The target was a GCN5-related N-acetyltransferase from Pseudomonadota.

Target sequence: MDSTDATDPDDRPDRPRLTVGPVHDAELPALVALWQACNLVMPYNDPLDDIAFARGRSHSEVLVGRLDGRPVASVMAGHDGHRGWLYYVAVDPTCRQQGLGTDIVTAGEDWLRRHGVRKVLLMIRETNTAVKAFYEKVGYNAVPRVVMERWL

Starting minibinder sequence: MKILSVKEMKEKVKDLSPKNRKAFEDEIDRYDKEGKLKDPKNPYYRNLYTALEVASKNPKIKEILKR

The predicted pose of the binder on its target:
């Protein structure tokens, strides 16, 4: 007997869901390891400095998504008094295709919504067509813009 | 990636504060009880191993977790 869709956890209403909340200190090793596995740690960035700067503020937070208590996803959500932003959106590569990317982005959006934000932005490398397609499927619109940066 | 016993995993967090050490040791024990540490290719093993490596080797994290 073939069970065609019973083995696809992403389609089931009872599929595993993230438990999301602010990062705890004991989770910092797992969070750094997650960001390393997702290639989000650059030589010129200390991820711990970024976490310390963003966590626990009225206008920003570092959220961790957990399966069975295990940190497997993250989002850094913050706003600048005008727009919301998402940074450090990560899903453990061993947990792909389970809907967790949608779950963690939704959690970031919910955090921003609760803080009065009505529009959220994020940046994607121009060549990353897979991530662009993911966000479009979630409901984001690609908007052409030039980002200008300067070190202070 | 090395194959570590439960004892070797706990050694990596021995110098943390009692609260943070207990948090890691409880997780290690739970995974062991659930059979998740039997195969180093298991995603739970890999995630735990890399978190323990960061906890034991990153000076800033060690300082935070000793509090």
């Amino acid at each position: 007997m073939d069970s065609t869709d019973a083995t696809d956890p992403d389609d089931r209403p009872d599929r595993p869901r993230l438990t999301v909340g602010p990062v705890h200190d004991a989770e910092l090793p797992a969070l750094v390891a997650l960001w390393q596995a997702c290639n989000l740690v650059m030589p010129y960035n200390d991820p711990l400095d970024d976490i310390a700067f963003a966590r626990g503020r009225s206008h920003s937070e570092v959220l961790v998504g957990r399966l069975d208590g295990r940190p497997v996803a993250s989002v850094m959500a913050g706003h600048d008094g005008h727009r919301g932003w998402l940074y450090y959106v990560a899903v453990d590569p061993t947990c792909r295709q389970q809907g967790l990317g949608t779950d963690i982005v939704t959690a970031g959006e919910d955090w921003l919504r609760r803080h009065g934000v009505r529009k959220v932005l994020l940046m994607i490398r121009e060549t990353n067509t897979a991530v662009k397609a993911f966000y479009e499927k979630v409901g984001y619109n690609a908007v052409p813009r030039v980002v200008m940066e300067r070190w202070l | 990636m090395k194959i570590l016993s439960v004892k070797e995993m706990k050694e990596k967090v021995k110098d943390l504060s009692p609260k943070n050490r207990k948090a890691f040791e409880d997780e290690i024990d739970r995974y062991d009880k659930e059979g998740k540490l039997k195969d180093p290719k298991n995603p739970y093993y890999r995630n735990l191993y890399t978190a323990l490596e960061v906890a034991s080797k990153n000076p800033k994290i060690k300082e935070i977790l000793k509090r």

All structures described here were modeled, so every effect on binding is a prediction rather than a measurement.

The first variant carried L65S, in helix 4 of the binder, where the leucine had rested against target D25 and P29. Grafting it onto the starting design, the initial reference, greatly loosened the predicted grip. The variant could not be placed reliably on the target. A small, polar serine probably could not replace the nonpolar cover that leucine gave the proline ring.

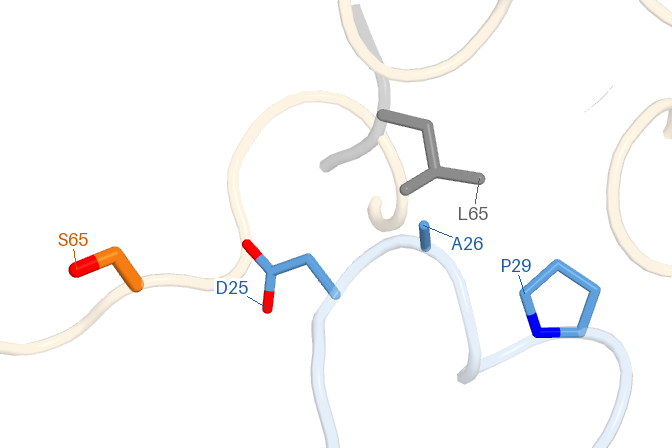
L65S, overlaid on the reference pose near target D25, A26 and P29, with the old side chain gray, the new one orange and target residues blue. Each close-up shows one of several predicted models, with close polar atoms joined by dashes; only those that persist from model to model count as bonds in the text.

N20L replaced an asparagine in binder helix 2 that only grazed target A26. Against the reference, predicted binding was far weaker, and no dependable binding pose emerged. So faint an original contact does not explain the result, although the asparagine may have supported the binder's own structure.

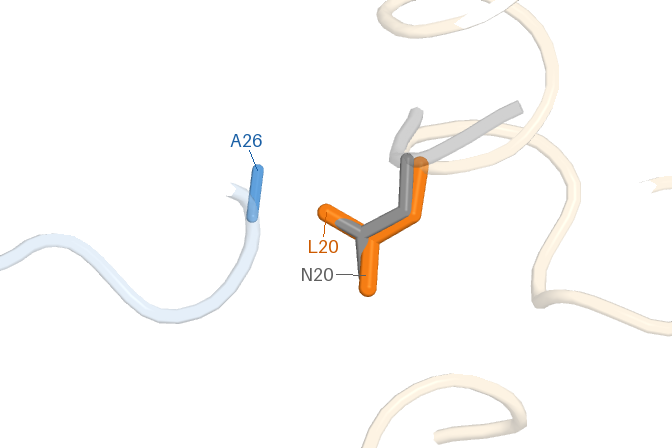
N20L beside target A26.

E27H, Y44L and L65P were introduced together. Binder E27 had brushed target G69, Y44 in helix 3 had lain against target R70, and L65 had covered target D25 and P29. The combination yielded a binder predicted to grip much less firmly than the reference, with an uncertain position on the target. Proline tends to disrupt helices, and losing L65 had already proved costly, but the three effects could not be separated.

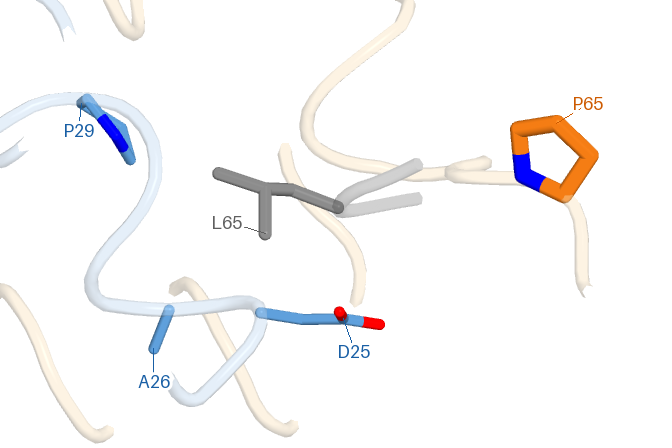
L65P, overlaid on the reference pose near target D25, A26 and P29.

Y31L exchanged a tyrosine in binder helix 2 that made only marginal contact with target R70. Grafting it onto the reference improved the predicted grip, and this variant became the new reference. The leucine itself made no persistent target contact. Elsewhere, binder F24 settled against target A26, while binder Y44 and N47 formed hydrogen bonds to the backbone of target L67 and P71, respectively, and N47 lost its bond to target D92. Removing the ring may have let the neighboring residues seat better.

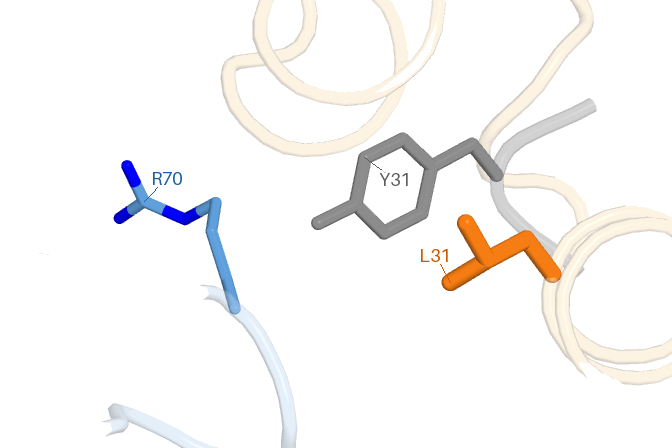
Y31L beside target R70.

The next variant combined A23I, T50M and A55I. Binder A23 in helix 2 had skimmed target A26, while in helix 3, T50 had skimmed target A33 and A55 had sat against target P29. Relative to the reference, modeled binding was stronger, and all three substitutions were carried forward.

I23 now packed against target A26, I55 kept the contact with P29, and M50 remained peripheral. Binder I64 gained contact with target D25. Around target D68, binder R30 lost a backbone hydrogen bond and K36 a salt bridge, but an unfavorable approach by binder E34 also disappeared. Larger nonpolar side chains plausibly fitted the target helix better, though no single substitution could be credited.

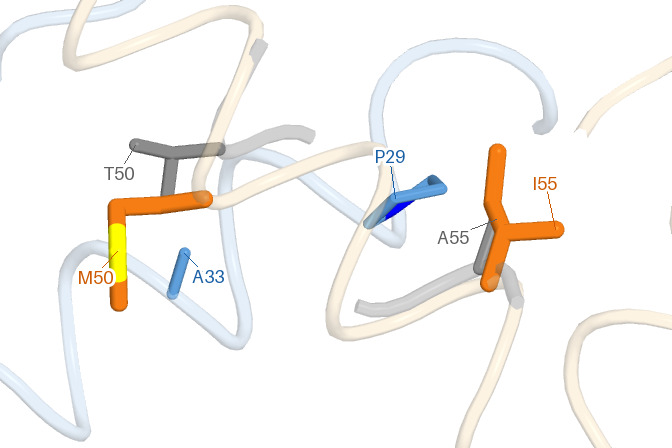
A55I and T50M beside target P29 and A33.

R30M, R46Q and V54A were then tested together. Binder R30 had formed a salt bridge with target D68, and R46 had paired with target D92 while touching T94. V54, in helix 3, had nestled against target P29, V32 and A33. The result was a binder expected to grip far less firmly than the reference. Both salt bridges vanished, Q46 hardly reached T94, and A54 retained only P29. Although binder I64 gained target L48, the combined loss of charge pairing and nonpolar packing probably outweighed it.

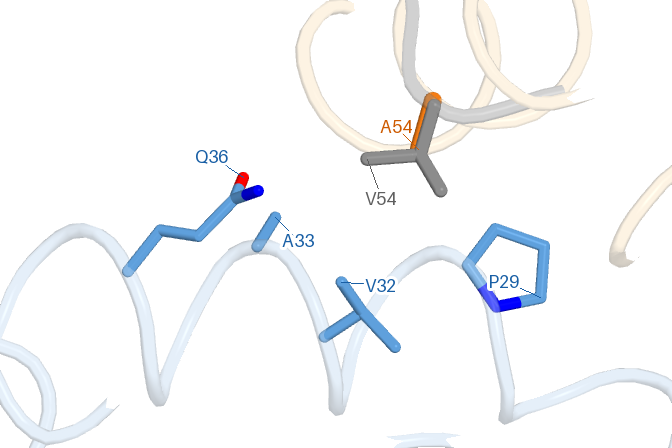
V54A beside target P29, V32, A33 and Q36.

I23W enlarged the binder residue that lay against target A26. Grafting it onto the reference left the predicted grip essentially unchanged, and I23 was kept. The tryptophan reached target E27 as well as A26, and binder P43 met target R70. Binder K36 regained its salt bridge to target D68, but binder E34 again approached that like charge, and I64 lost target D25. The gains and losses may have canceled.

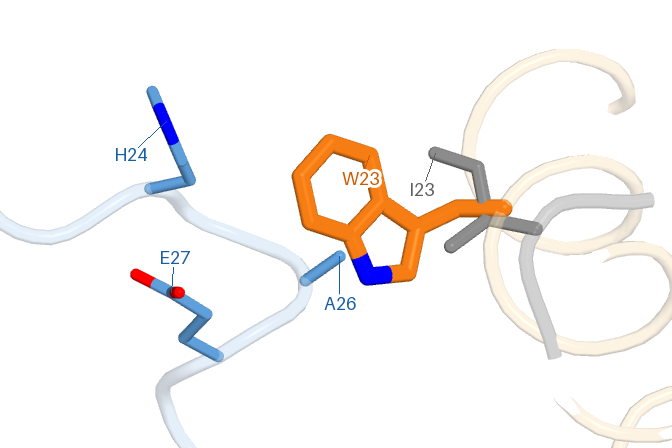
I23W beside target H24, A26 and E27.

F24V, R30K and I55S altered binder residues that had contacted target A26, D68 and P29, respectively. Compared with the reference, predicted binding was weaker. K30 preserved the salt bridge and S55 still touched P29, but V24 had no lasting target contact. Binder E34 moved near the like-charged target D68, and binder N47 traded its hydrogen bond to target P71 for one to D92. Reduced nonpolar bulk at positions 24 and 55 was a plausible cause, though neither was tested alone.

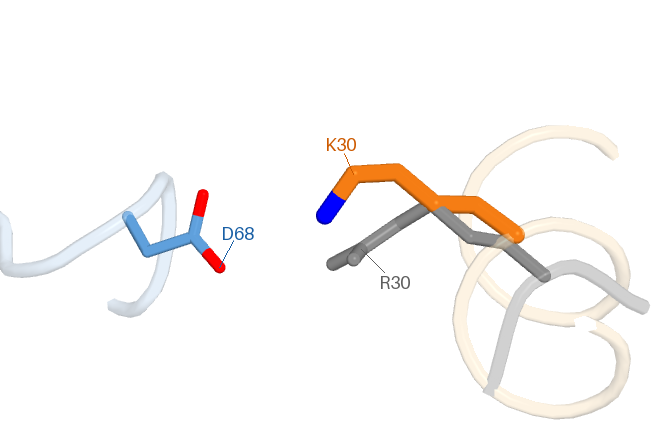
R30K beside target D68.

P43Q replaced a proline in binder helix 3 that had only brushed target R70. It yielded a binder predicted to grip about as firmly as the reference, and it was not retained. Both Q43 and binder N47 formed hydrogen bonds to R70, and N47 also exchanged the backbone of target P71 for D92. Hydrogen bonds at an exposed surface compete with water, which may explain why these brought no clear benefit.

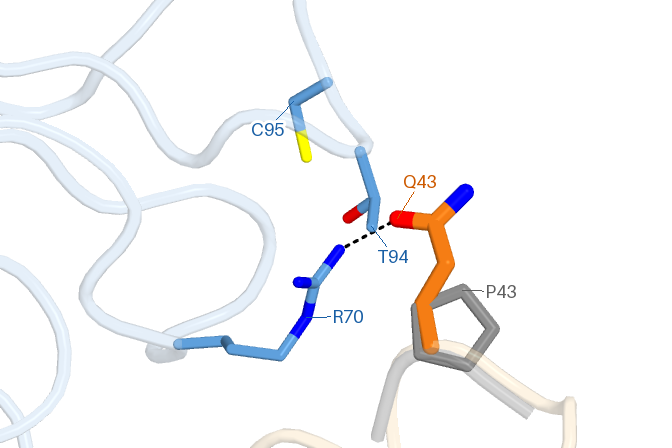
P43Q beside target R70, T94 and C95.

V54Y put an aromatic ring in place of the binder valine that fitted against target P29, V32 and A33. Grafting it onto the reference loosened the modeled grip. The tyrosine kept P29 and V32 and reached target L48, but gave up A33. Binder I61 gained target L28, while binder A51 lost target A30. The ring was probably too bulky to let helix 3 lie as closely along the target helix.

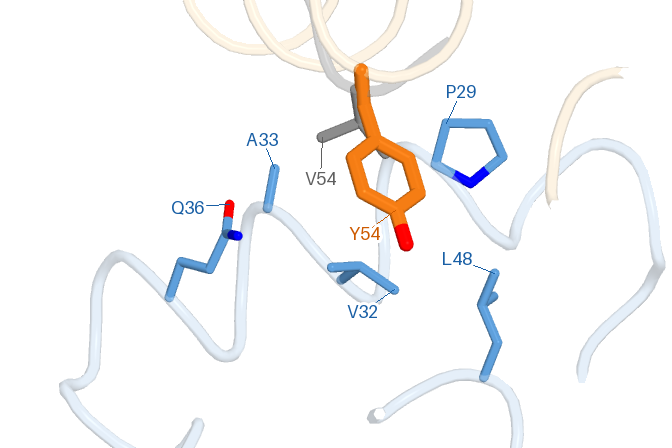
V54Y beside target P29, V32, A33, Q36 and L48.

N47R changed a residue in binder helix 3 that had leaned on target R70 and hydrogen-bonded to the backbone of target P71. Against the reference, predicted binding was stronger, and the variant became the new reference. The arginine lay against target V72 and D92, formed a salt bridge with D92 and hydrogen-bonded to target T94. Its long stem and charged tip apparently suited a site with nonpolar and acidic groups side by side. Binder F24 also gained target P29 and binder E27 paired with target R70, although binder R30 now approached that arginine and A51 lost target A30.

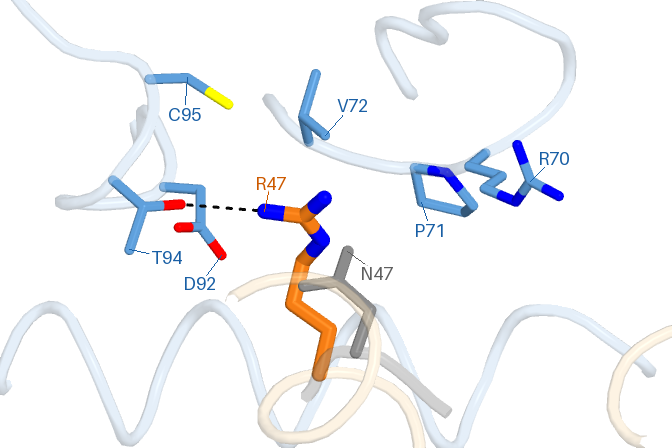
N47R beside target R70, P71, V72, D92, T94 and C95.

M50K, K60S and I61V formed the next variant. Binder M50 had lightly touched target A33 and Q36. In helix 4, K60 had made salt bridges to target D46 and D49 while resting on L48, and I61 had fitted against target L28, P29, V32 and L48. Together they yielded a binder expected to grip far less firmly than the reference, and no trustworthy pose was found. Removing the charge at position 60 while shortening residue 61 may have undermined helix 4, but the new lysine at position 50 could also have contributed.

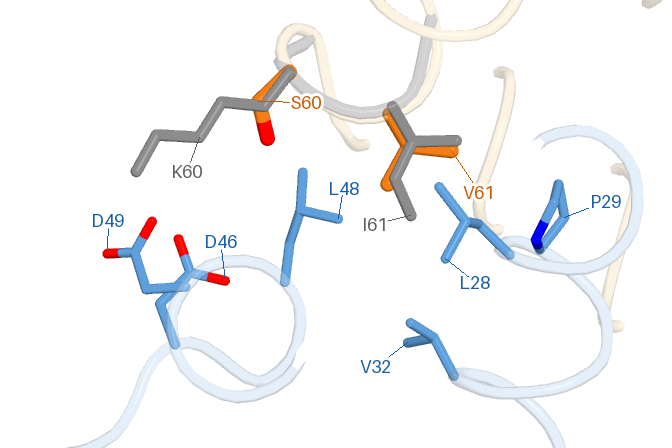
I61V and K60S, overlaid on the reference pose near target L28, P29, V32, D46, L48 and D49.

K60R alone exchanged the binder lysine that contacted target D46, L48 and D49. Grafting it onto the reference left the predicted grip about the same, so the lysine stayed. Arginine reproduced the salt bridges and the contact with L48. The site seemed to accept either long, positively charged side chain.

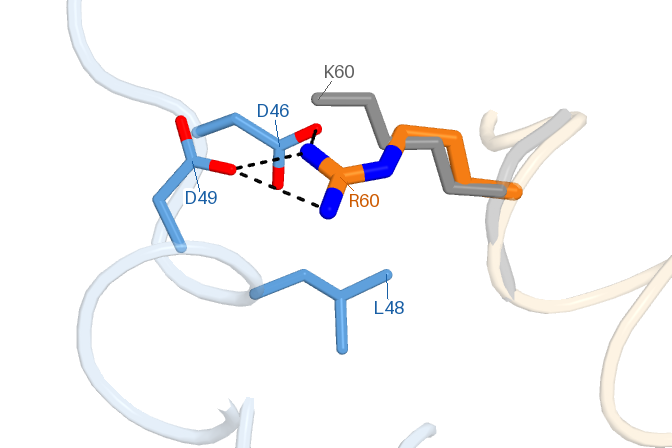
K60R beside target D46, L48 and D49.

E27L, L31K and V54Q were applied together. Binder E27 had formed a salt bridge with target R70, L31 had grazed the same arginine, and V54 had packed against target P29, V32 and A33. Relative to the reference, computed binding was far weaker.

L27 made no stable target contact, binder E34 also lost its salt bridge to R70, and binder K31 and R47 both lay near that positive charge. Q54 kept the valine's contacts and added a hydrogen bond to target Q36, while binder A51 regained target A30. The shift from attraction to repulsion around R70 was a likely cause, though a cost from the polar Q54 could not be excluded.

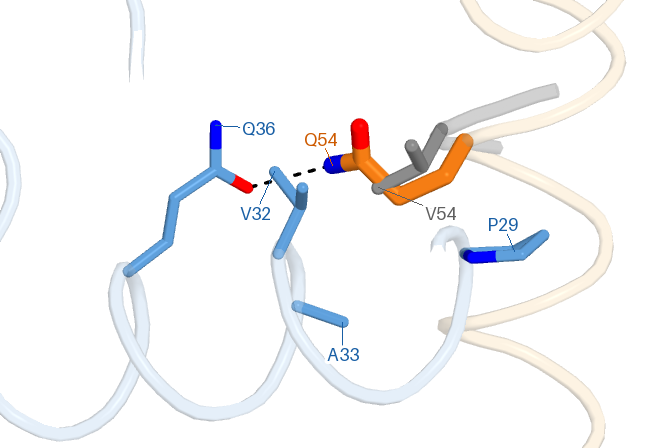
V54Q beside target P29, V32, A33 and Q36.

R47K kept the positive charge of the binder residue that engaged target V72, D92 and T94. It yielded a binder predicted to grip less firmly than the reference. Lysine preserved the salt bridge to D92 but lost the packing and the hydrogen bond to T94. Charge alone was apparently insufficient, and the broad, flat guanidinium group of arginine probably supplied the additional fit.

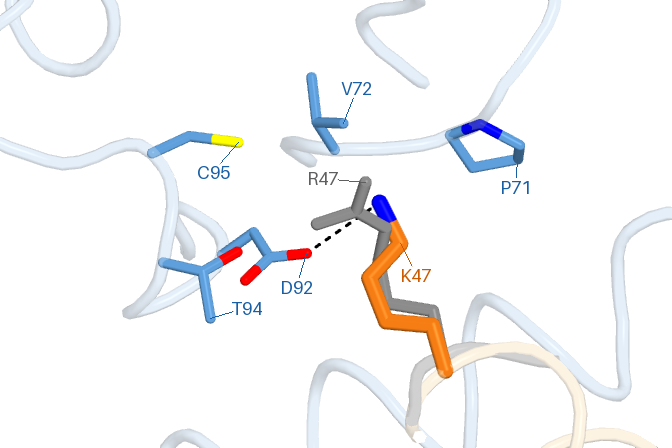
R47K beside target P71, V72, D92, T94 and C95.

R30E reversed the charge of a residue in binder helix 2 that lay close to target R70. Grafting it onto the reference left the expected grip roughly unchanged, and it was not adopted. E30 formed a salt bridge with R70, and binder K36 no longer sat near that like charge. These favorable contacts did not account for the neutral outcome, unless binder E27 and E34 already satisfied the arginine.

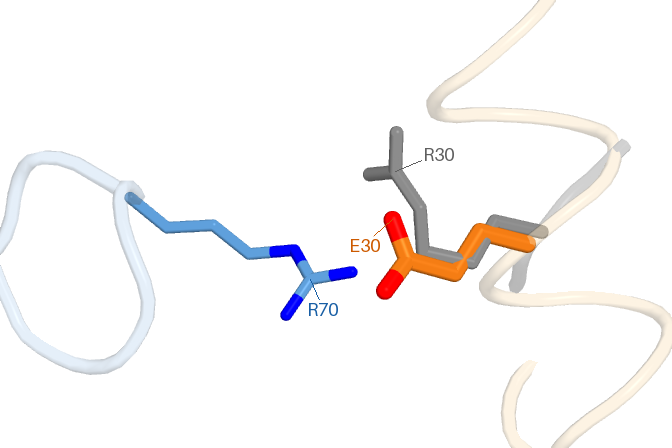
R30E beside target R70.

L31F replaced the binder leucine that just reached target R70. Against the reference, predicted binding was weaker, and the leucine was retained. The phenylalanine packed against R70, so more contact did not translate into a better design. Since leucine had also outperformed tyrosine, an aromatic ring here probably interfered with the seating of nearby residues.

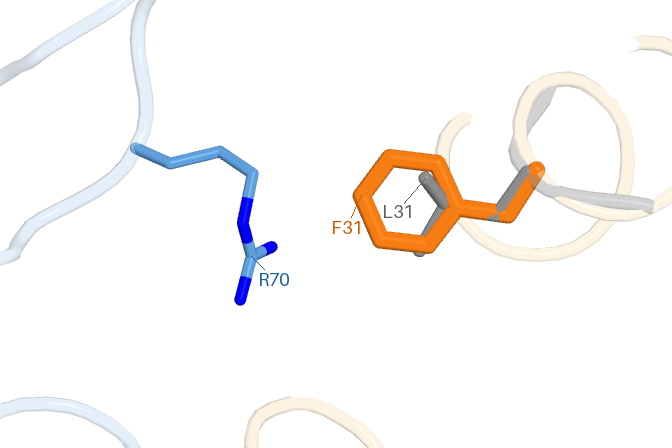
L31F beside target R70.

The best design overall was therefore the N47R variant, which also carried A23I, Y31L, T50M and A55I. It was predicted to bind far better than the starting design, and its interface was modeled with confidence.

Final sequence: MKILSVKEMKEKVKDLSPKNRKIFEDEIDRLDKEGKLKDPKNPYYRRLYMALEVISKNPKIKEILKR

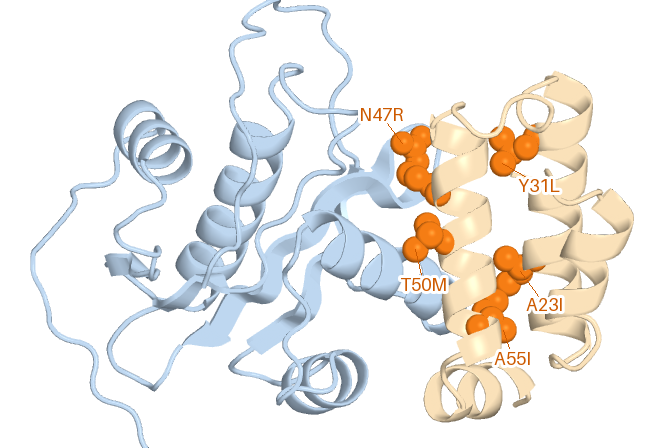
The final complex, with the target pale blue, the binder pale orange and side chains that differ from the start shown as orange spheres.

The predictions favored a binder that covered the target helix around A26, L28, P29, V32 and A33, together with nearby L48, with nonpolar side chains. Binder I23, F24, A51, V54, I55, I61, I64 and L65 provided this surface, most of them converging on target P29. Size mattered: compact valine was preferred to tyrosine at position 54, leucine was strongly preferred to serine at 65, and tryptophan added nothing clear at 23.

Around this core, the models favored lysine or arginine at binder position 60, facing target D46 and D49, and specifically arginine at 47, facing target V72, D92 and T94. Target R70 was met by binder Y44 and the acidic E27 and E34, and a further acid brought no clear gain. The predictions argued against an aromatic ring at binder position 31 and against leucine at 20, even though the residues there had scarcely touched the target. Less directly, since the evidence came from combined substitutions, they also discouraged shrinking the nonpolar core residues, removing the charge at position 60, or replacing acidic partners of target R70 with nearby positive charge.